# Fitting a minibinder to a DUF3010 protein

How do you cover an oily patch on a protein while satisfying the polar groups around it? Our target, a DUF3010 family protein from Bacteroidota, offers aromatic and aliphatic side chains next to exposed backbone, acidic residues and lysines. Burying hydrocarbon is generally favorable, but burying a polar group without a partner carries a price.

The target sequence is: MKVIAIDINGSRVIFYAVERLADGSFANITGGFKSITVKDDYDNEEIREFQSTVHSFFDNLNPDRIGVIKRMTKGMFAASPVSFKLEGLIQCYKNRDIEFISPVTLTAHFKKNAFTLAPQFNYQTDAARLAQYLFS

Our starting binder, a 70-residue minibinder, is: QEEYLSDANLLMRMQRSGRLAEFGLTMAEAVRIVNEYSDADDDEEVLAGMTDEEREARLSRWFAEARAAQ

Folding the sequences together gives this model.
């Protein structure tokens, strides 16, 4: 079973892809796609390249589940407008539905379950939490 | 921090510059090659010590190797 977890931080999209092996262990299958940053979301060509690159990454891994951490739309902690544009481009993927998981759901889950994946970098932590949740 | 381009961003740059076309690759083929040749545990300190041009040359070597294998 393979999952792709996605954490969108402004114009940076962070991926964490995990496979559960037959022996029950987890392998990090993210490879060279740890993150993508969009420099100019008003550049039509860059936006098309972002979409096709991300959708090709999904096709290549052929995951069972793809999840995105839901972001706040209003208030002091609302995510930037570019992050929702990138979320929408991800949501347009044709070959599997995208699941949107709230931070509240993740918090509740990890009150009852230990976080056992060990991402190499701190910036991957939220995506890795979602990845583990997607196996539950 | 976020100073150096990721492999995914380097692919987007190579697509924009026409470099993937020079190898005869579509973006989908290039993505497959990068994932096949990348190690999930690549040493980020070594990669961070390279220039973006050196990291791009690394991808170009992978593309050349993959094309020769076909």
């Amino acid at each position: 079973m393979k999952v792709i977890a996605i954490d969108i931080n402004g114009s940076r999209v962070i991926f964490y892809a995990v496979e559960r092996l037959a022996d029950g262990s987890f392998a990090n299958i993210t490879g060279g796609f740890k993150s993508i940053t969009v420099k100019d979301d008003y550049d039509n060509e860059e936006i098309r390249e972002f979409q096709s690159t991300v959708h090709s990454f999904f096709d290549n891994l052929n995951p069972d589940r793809i999840g995105v951490i839901k972001r706040m739309t209003k208030g002091m902690f609302a995510a930037s407008p570019v992050s929702f544009k990138l979320e929408g481009l991800i949501q347009c993927y044709k070959n599997r539905d995208i699941e949107f998981i709230s931070p509240v759901t993740l918090t509740a889950h990890f009150k009852k379950n230990a976080f056992t994946l060990a991402p190499q970098f701190n910036y991957q932590t939220d995506a890795a939490r979602l990845a583990q949740y997607l196996f539950s | 921090q976020e100073e150096y381009l990721s492999d995914a961003n380097l692919l987007m740059r190579m697509q924009r510059s026409g470099r993937l076309a020079e190898f005869g690759l579509t973006m989908a083929e290039a993505v497959r090659i990068v994932n096949e040749y990348s190690d999930a545990d690549d040493d980020e300190e070594v990669l961070a010590g390279m220039t973006d041009e050196e990291r791009e040359a690394r991808l170009s070597r992978w593309f050349a190797e993959a094309r020769a294998a076909q």

Every structure and binding outcome here is a computational prediction, and none comes from an experiment. Each design is built on the best one so far, the current lead, and compared with it.

## The third helix

The binder's Ala28 only grazes the target's Ser56. Does glutamine in place of Ala28 cost us anything? No, predicted binding holds about level. Gln28 merely brushes Ser56 and Asp59, so the position probably lies too near the rim to matter much. We keep alanine.

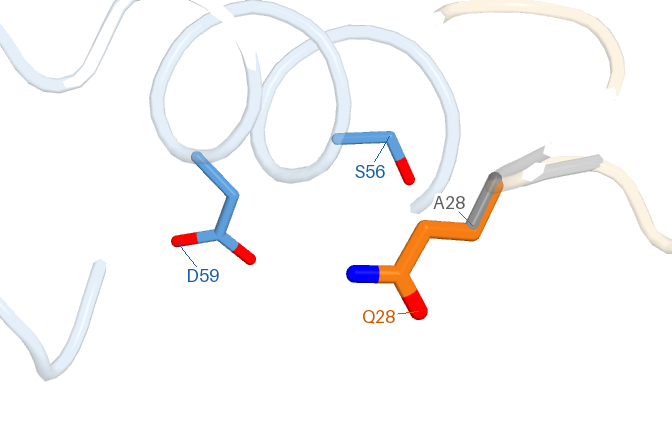
Glutamine in place of Ala28 near Ser56 and Asp59, with the old side chain gray, the new one orange and target residues blue. Dashes in these pictures mark polar contacts in a single prediction; the text counts only contacts that most of the models share.

The binder's Val31 rests against the target's Phe33, Ser56 and Phe57. Does tyrosine in place of Val31 leave binding better or worse? Worse, by prediction. No reliable bound arrangement emerges, so we have no new contacts to read, but a space that suits valine may well be too tight for a phenol ring. Valine stays.

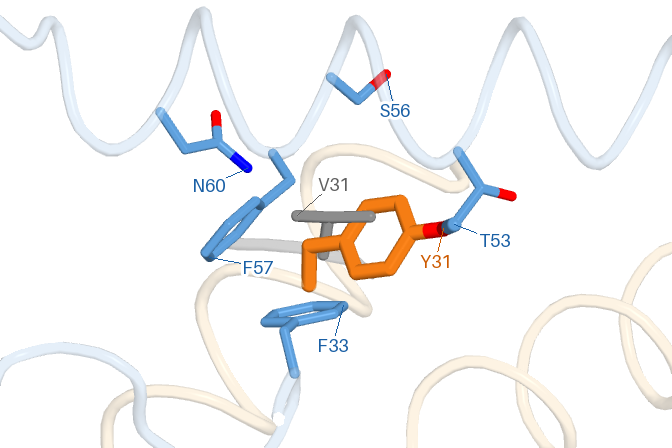
Tyrosine in place of Val31, with the target's Phe33, Thr53, Ser56, Phe57 and Asn60.

The binder's Asn35 also lies against Phe33 and Phe57. How does leucine in place of Asn35 change binding? It gives predicted binding a large boost. Leu35 keeps both rings as partners and reaches the target's Leu61, while the binder's Glu2 settles against the target's Tyr123. The likely reason is that an amide gives up water for little return in such oily surroundings, whereas similarly sized leucine benefits from burial. This design becomes the current lead.

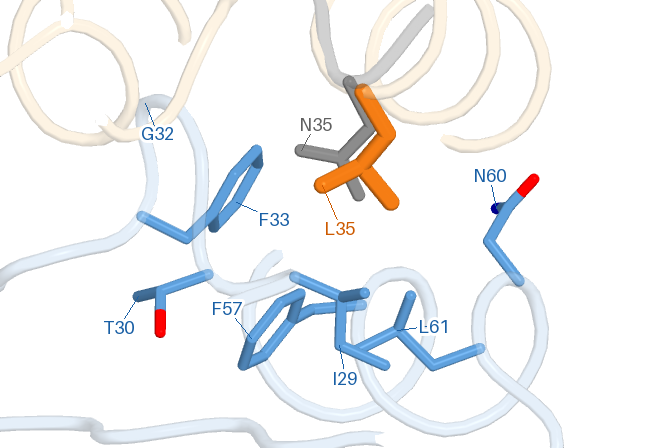
Leucine in place of Asn35, with target residues including Phe33, Phe57, Asn60 and Leu61.

## The amino terminus and first helix

The binder's Gln1 has no steady partner, while its Ala8 sits on the target's Phe33 and Ile36 and makes a backbone hydrogen bond with Gly32. What happens to affinity with isoleucine in place of Gln1 and tryptophan in place of Ala8? Predicted affinity falls sharply, and the complex cannot be modelled with confidence. Crowding by tryptophan, where the backbones approach so closely, is the natural suspect, though the paired change cannot prove it. Neither is kept.

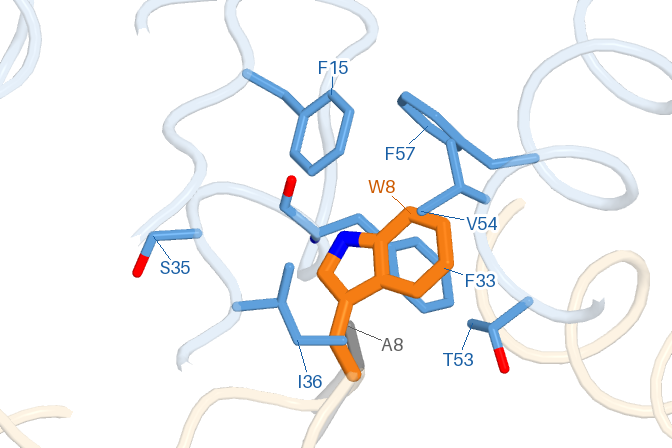
Tryptophan in place of Ala8, with target residues including Phe33, Ile36 and Phe57.

The binder's Ser6 hydrogen-bonds to the backbone of the target's Ser35. Does histidine in place of Ser6 make a weaker binder? Yes, weaker in the prediction. His6 only skims Arg12, Ser35 and Tyr123. Elsewhere the binder's Arg16 pairs with Glu49 and its Met27 meets Thr53, but Glu2 leaves Tyr123. The ring probably cannot reproduce the hydrogen bond of a short hydroxyl side chain, and we set it aside.

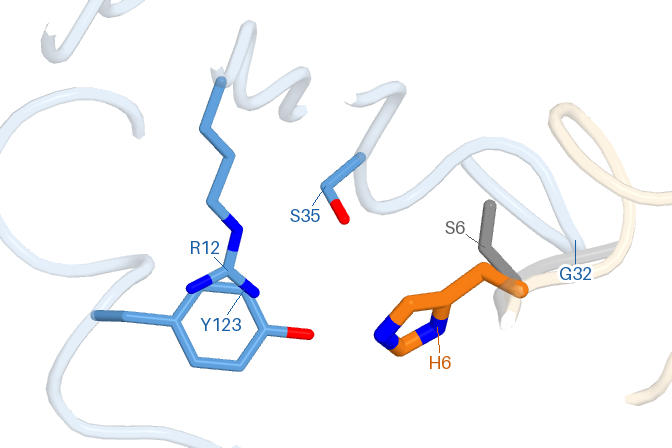
Histidine in place of Ser6, with the target's Arg12, Gly32, Ser35 and Tyr123.

The binder's Arg16 forms a salt bridge with the target's Asp43 and lies along Glu45 and Glu49. Does tyrosine in place of Arg16 cost us anything? Yes, some predicted binding is lost. Tyr16 hydrogen-bonds to Asp43 and touches Glu45, while the binder's Glu2 and Leu11 lose Tyr123 and Phe33, respectively. A neutral hydroxyl seems a poor replacement for a positive charge among carboxylates, so arginine stays.

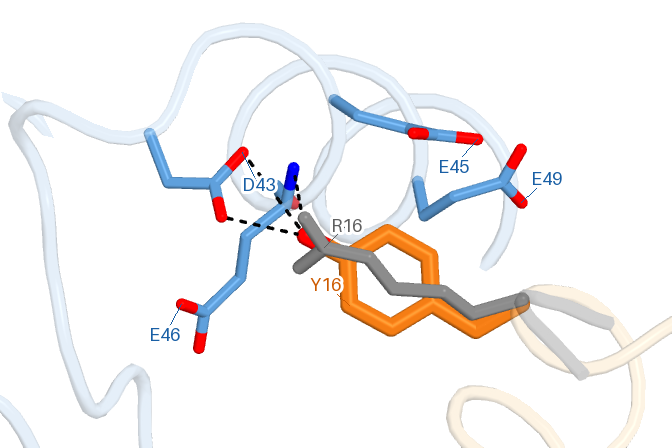
Tyrosine in place of Arg16, with the target's Asp43, Glu45, Glu46 and Glu49.

Starting from that same salt bridge, does asparagine in place of Arg16 leave binding better or worse? The prediction is worse. Asn16 scarcely reaches Glu45, presumably lacking both the length and the charge to engage this acidic cluster. The current lead stands.

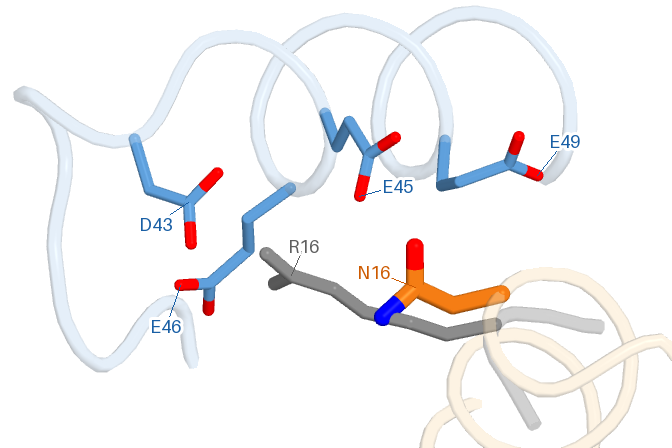
Asparagine in place of Arg16, with the target's Asp43, Glu45, Glu46 and Glu49.

## Polar contacts across the site

The binder's Glu44 forms a salt bridge with the target's Lys34 and leans on Phe121. How does aspartate in place of Glu44, together with asparagine in place of Arg16, change binding? It erodes predicted binding. Asp44 lies against Gln120 and Phe121 without the salt bridge, and Asn16 again barely meets Glu45. The binder's Asp7 gains a backbone hydrogen bond with Gly32 and its Gln15 meets Glu49, while Glu2 loses Tyr123. Since Asn16 fares worse by itself, we cannot blame aspartate. Neither is kept.

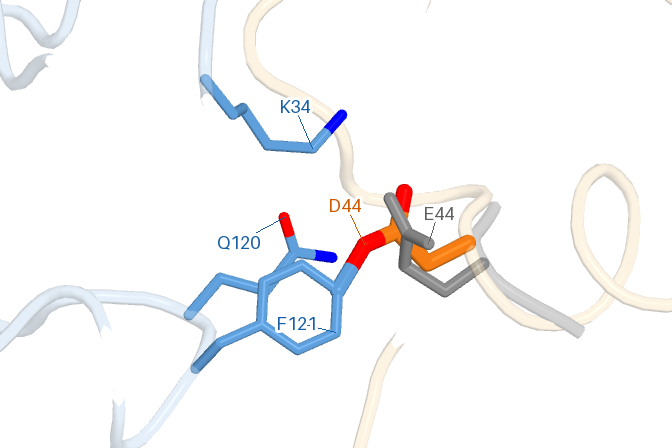
Aspartate in place of Glu44, with the target's Lys34, Gln120 and Phe121.

Recall that the binder's Ser6 bonds to the Ser35 backbone, and its Glu44 engages Lys34 and Phe121. What happens to affinity with threonine in place of Ser6 and aspartate in place of Glu44? Predicted affinity rises. Thr6 preserves the hydrogen bond, and Asp44 keeps both partners while adding a hydrogen bond to Tyr123. The binder's Asp41 and Asp42 also gain backbone hydrogen bonds to Gln120 and Lys34, respectively. Perhaps the shorter acid draws this segment closer, or threonine steadies its loop; we cannot divide the credit. Both enter the current lead.

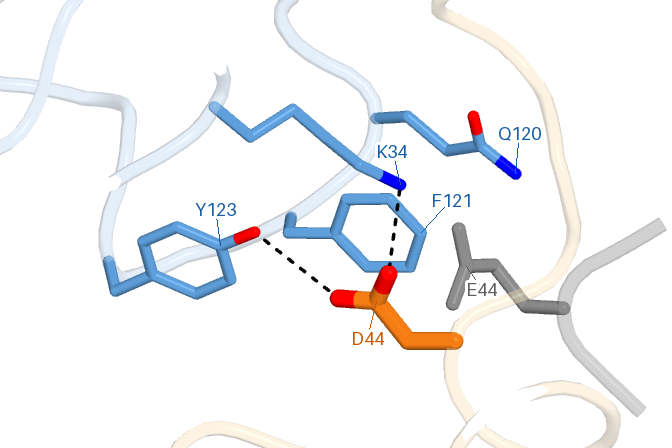
Aspartate in place of Glu44, with the target's Lys34, Gln120, Phe121 and Tyr123.

## Along the target's strands and helix

The binder's Asn9 touches the target's Ile36 and hydrogen-bonds to the backbone of Thr37, while its Met27 rests on Thr53. Do leucine in place of Asn9 and tyrosine in place of Met27 make a weaker binder? Yes, much weaker by prediction, with no trustworthy bound model. Leucine's side chain cannot hydrogen-bond, and tyrosine may crowd the target's helix. Either could be responsible, and both are dropped.

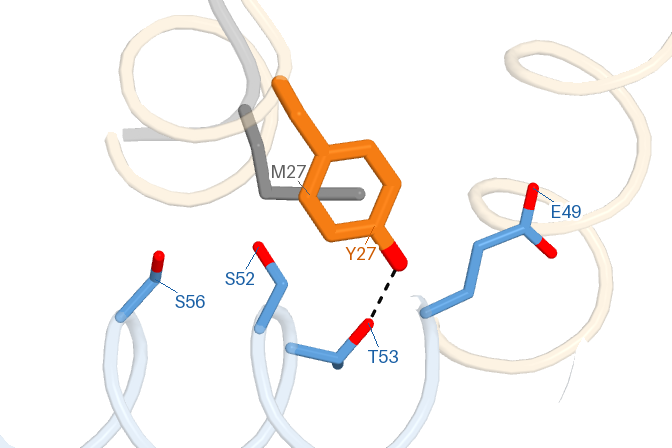
Tyrosine in place of Met27, with the target's Glu49, Ser52, Thr53 and Ser56.

The binder's Leu5 just grazes the target's Lys39. Does phenylalanine in place of Leu5 cost us anything? Yes, predicted binding declines. Phe5 finds no steady partner, although the binder's Glu3, Met12 and Ala40 gain contacts with Thr37, Ile36 and Lys34, respectively. These contacts do not explain the decline. Leucine stays.

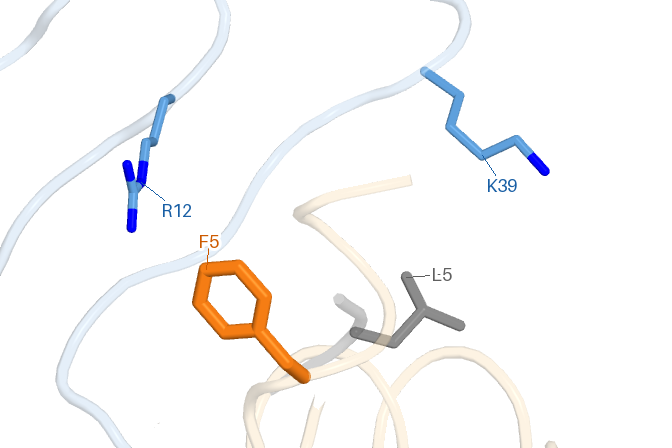
Phenylalanine in place of Leu5, with the target's Arg12 and Lys39.

Return to the binder's Met27, lying on the target's Thr53. Does leucine in place of Met27 leave binding better or worse? Better, by prediction. Leu27 sits against Ser52 and Ser56 instead. A compact, branched side chain may fit this stretch of helix while surrendering less freedom than flexible methionine. This design is now the current lead.

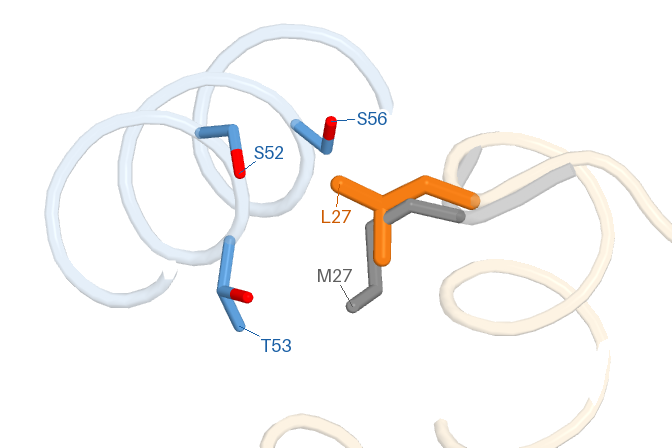
Leucine in place of Met27, with the target's Ser52, Thr53 and Ser56.

The binder's Asn9 still engages Ile36 and the Thr37 backbone, whereas its Ala64 has no steady target contact. How do glutamate in place of Asn9 and aspartate in place of Ala64 change binding? They erode predicted binding. Glu9 keeps both contacts, and Asp64 makes none. The binder's Asp7 gains a backbone bond with Gly32 and Leu27 meets Thr53, but Asp42 loses its bond to Lys34. The contacts give no clear cause; added negative charge near an acidic surface, or a less stable binder helix, might contribute. Neither is kept.

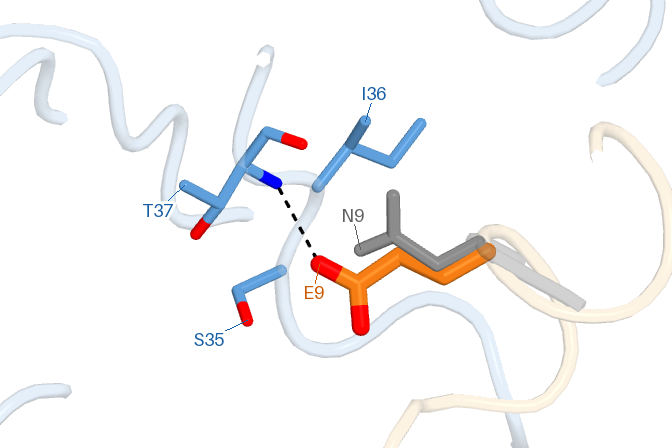
Glutamate in place of Asn9, with the target's Ser35, Ile36 and Thr37.

## The edges of the interface

The binder's Asp7 lies on the target's Gly32, and its Asp42 makes a backbone hydrogen bond to Lys34. What happens to affinity with tyrosine in place of Asp7 and serine in place of Asp42? Predicted affinity falls. Tyr7 still lies on Gly32, while Ser42 has no steady contact. Loosening of that loop may matter, but the substitutions are not tested apart. Both aspartates stay.

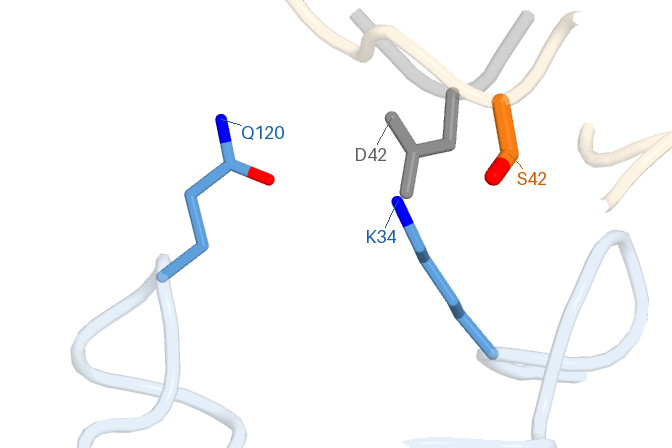
Serine in place of Asp42, with the target's Lys34 and Gln120.

In the current lead, the binder's Arg16 pairs with Asp43 and lies along Glu49. Does tyrosine in place of Arg16 make this version a weaker binder? Yes, far weaker in the prediction. Tyr16 rests on Glu45 and Glu49 with no bond to Asp43. The binder's Thr6, Asp7 and Gln15 pick up contacts, while its Ser38 leaves Gly31. Once more, the missing positive charge is the likely cause, and arginine stays.

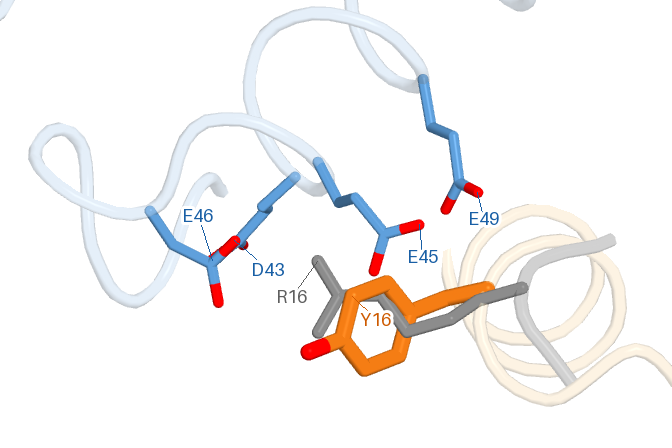
Tyrosine in place of Arg16, with the target's Asp43, Glu45, Glu46 and Glu49.

The binder's Glu3 forms a salt bridge with the target's Arg12, and its Val46 has no steady partner. Do proline in place of Glu3 and alanine in place of Val46 cost us anything? No, predicted binding roughly holds. Neither new residue steadily touches the target, and Asp42 loses its bond to Lys34. The salt bridge near the terminus may simply be worth little. The current lead is unchanged.

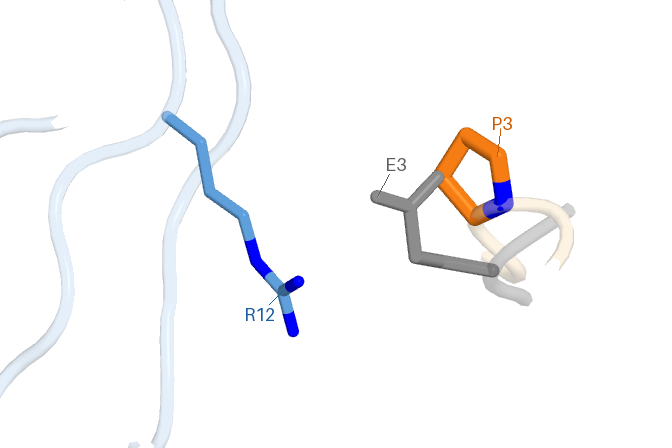
Proline in place of Glu3, with the target's Arg12.

Beside Asn9, with its contacts to Ile36 and Thr37, the binder's Gln15 lightly brushes Glu49, Ser52 and Thr53. Do aspartate in place of Asn9 and asparagine in place of Gln15 leave binding better or worse? Neither; predicted binding looks about equal. Asp9 keeps the Thr37 bond but leaves Ile36, and Asn15 hydrogen-bonds to Glu49. The binder's Asp42 and Asp44 both let go of Lys34. Gains and losses may cancel, and we keep the current lead.

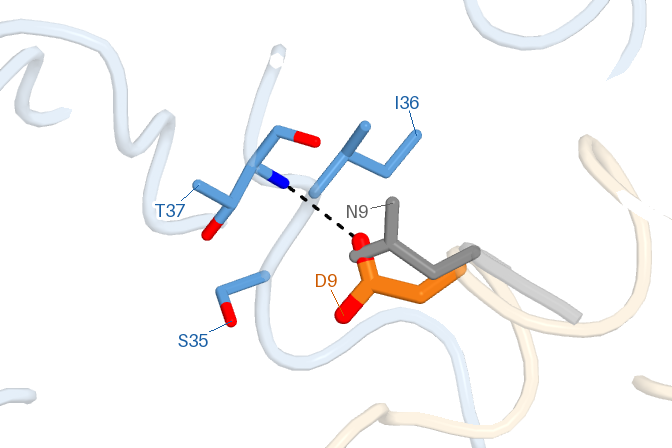
Aspartate in place of Asn9, with the target's Ser35, Ile36 and Thr37.

The binder's Leu11 rests on the target's Phe33, near where Asn9 meets Ile36 and Thr37. How does phenylalanine in place of Leu11, with aspartate in place of Asn9, change binding? It erodes predicted binding. Asp9 again holds only the Thr37 bond, and Phe11 lies on Thr53 instead of Phe33. The binder's Gln15 gains contacts, but Ser38 and Asp42 lose Gly31 and Lys34, and its Arg13 comes near the like-charged Lys39. Comparison with the previous design casts suspicion on Phe11, though Asn15 could have masked a cost of Asp9 there. Neither is kept.

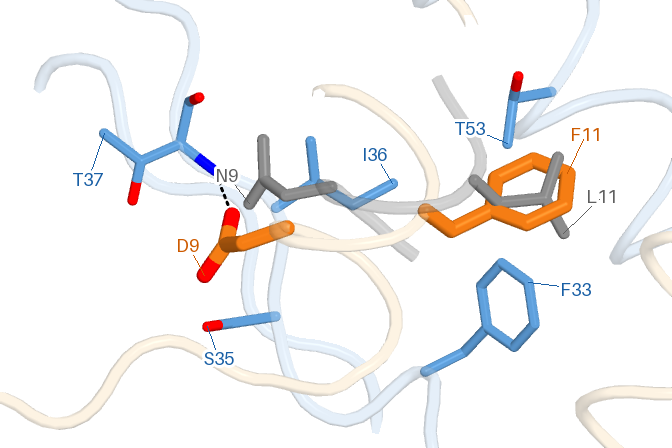
Aspartate in place of Asn9 and phenylalanine in place of Leu11, with the target's Phe33, Ser35, Ile36, Thr37 and Thr53.

## What the target asks of a binder

The best design overall carries Thr6, Leu27, Leu35 and Asp44. It has a confidently modelled interface and is predicted to bind far better than the starting binder.

Its sequence is: QEEYLTDANLLMRMQRSGRLAEFGLTLAEAVRIVLEYSDADDDDEVLAGMTDEEREARLSRWFAEARAAQ

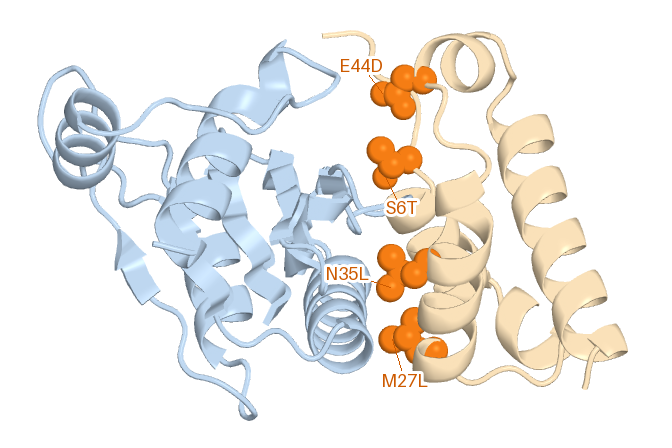
The whole final complex, with the target pale blue, the binder pale orange and side chains that differ from the start as orange spheres.

The predictions favor small to medium nonpolar side chains over the target's Phe33, Ile36, Phe50, Phe57 and Leu61. The binder's Ala8, Leu11, Met12, Val31, Val34 and Leu35 supply this cover, with leucine at position 35 giving the largest modelled gain. Leucine at position 27 suits the neighboring Ser52 and Ser56.

Around that core, they favor a small hydroxyl side chain at binder position 6 for the Ser35 backbone, and a short polar one at position 9 for the Thr37 backbone. They favor arginine at position 16, facing Asp43 and Glu49, and an acid at position 44 beside Lys34 and Phe121, where aspartate comes out ahead in company with Thr6.

What should we avoid? The predictions argue against giving up the positive charge at position 16, and against adding bulky rings. Every design that introduces an aromatic side chain has weaker predicted binding, although several carry a second substitution that may share the blame.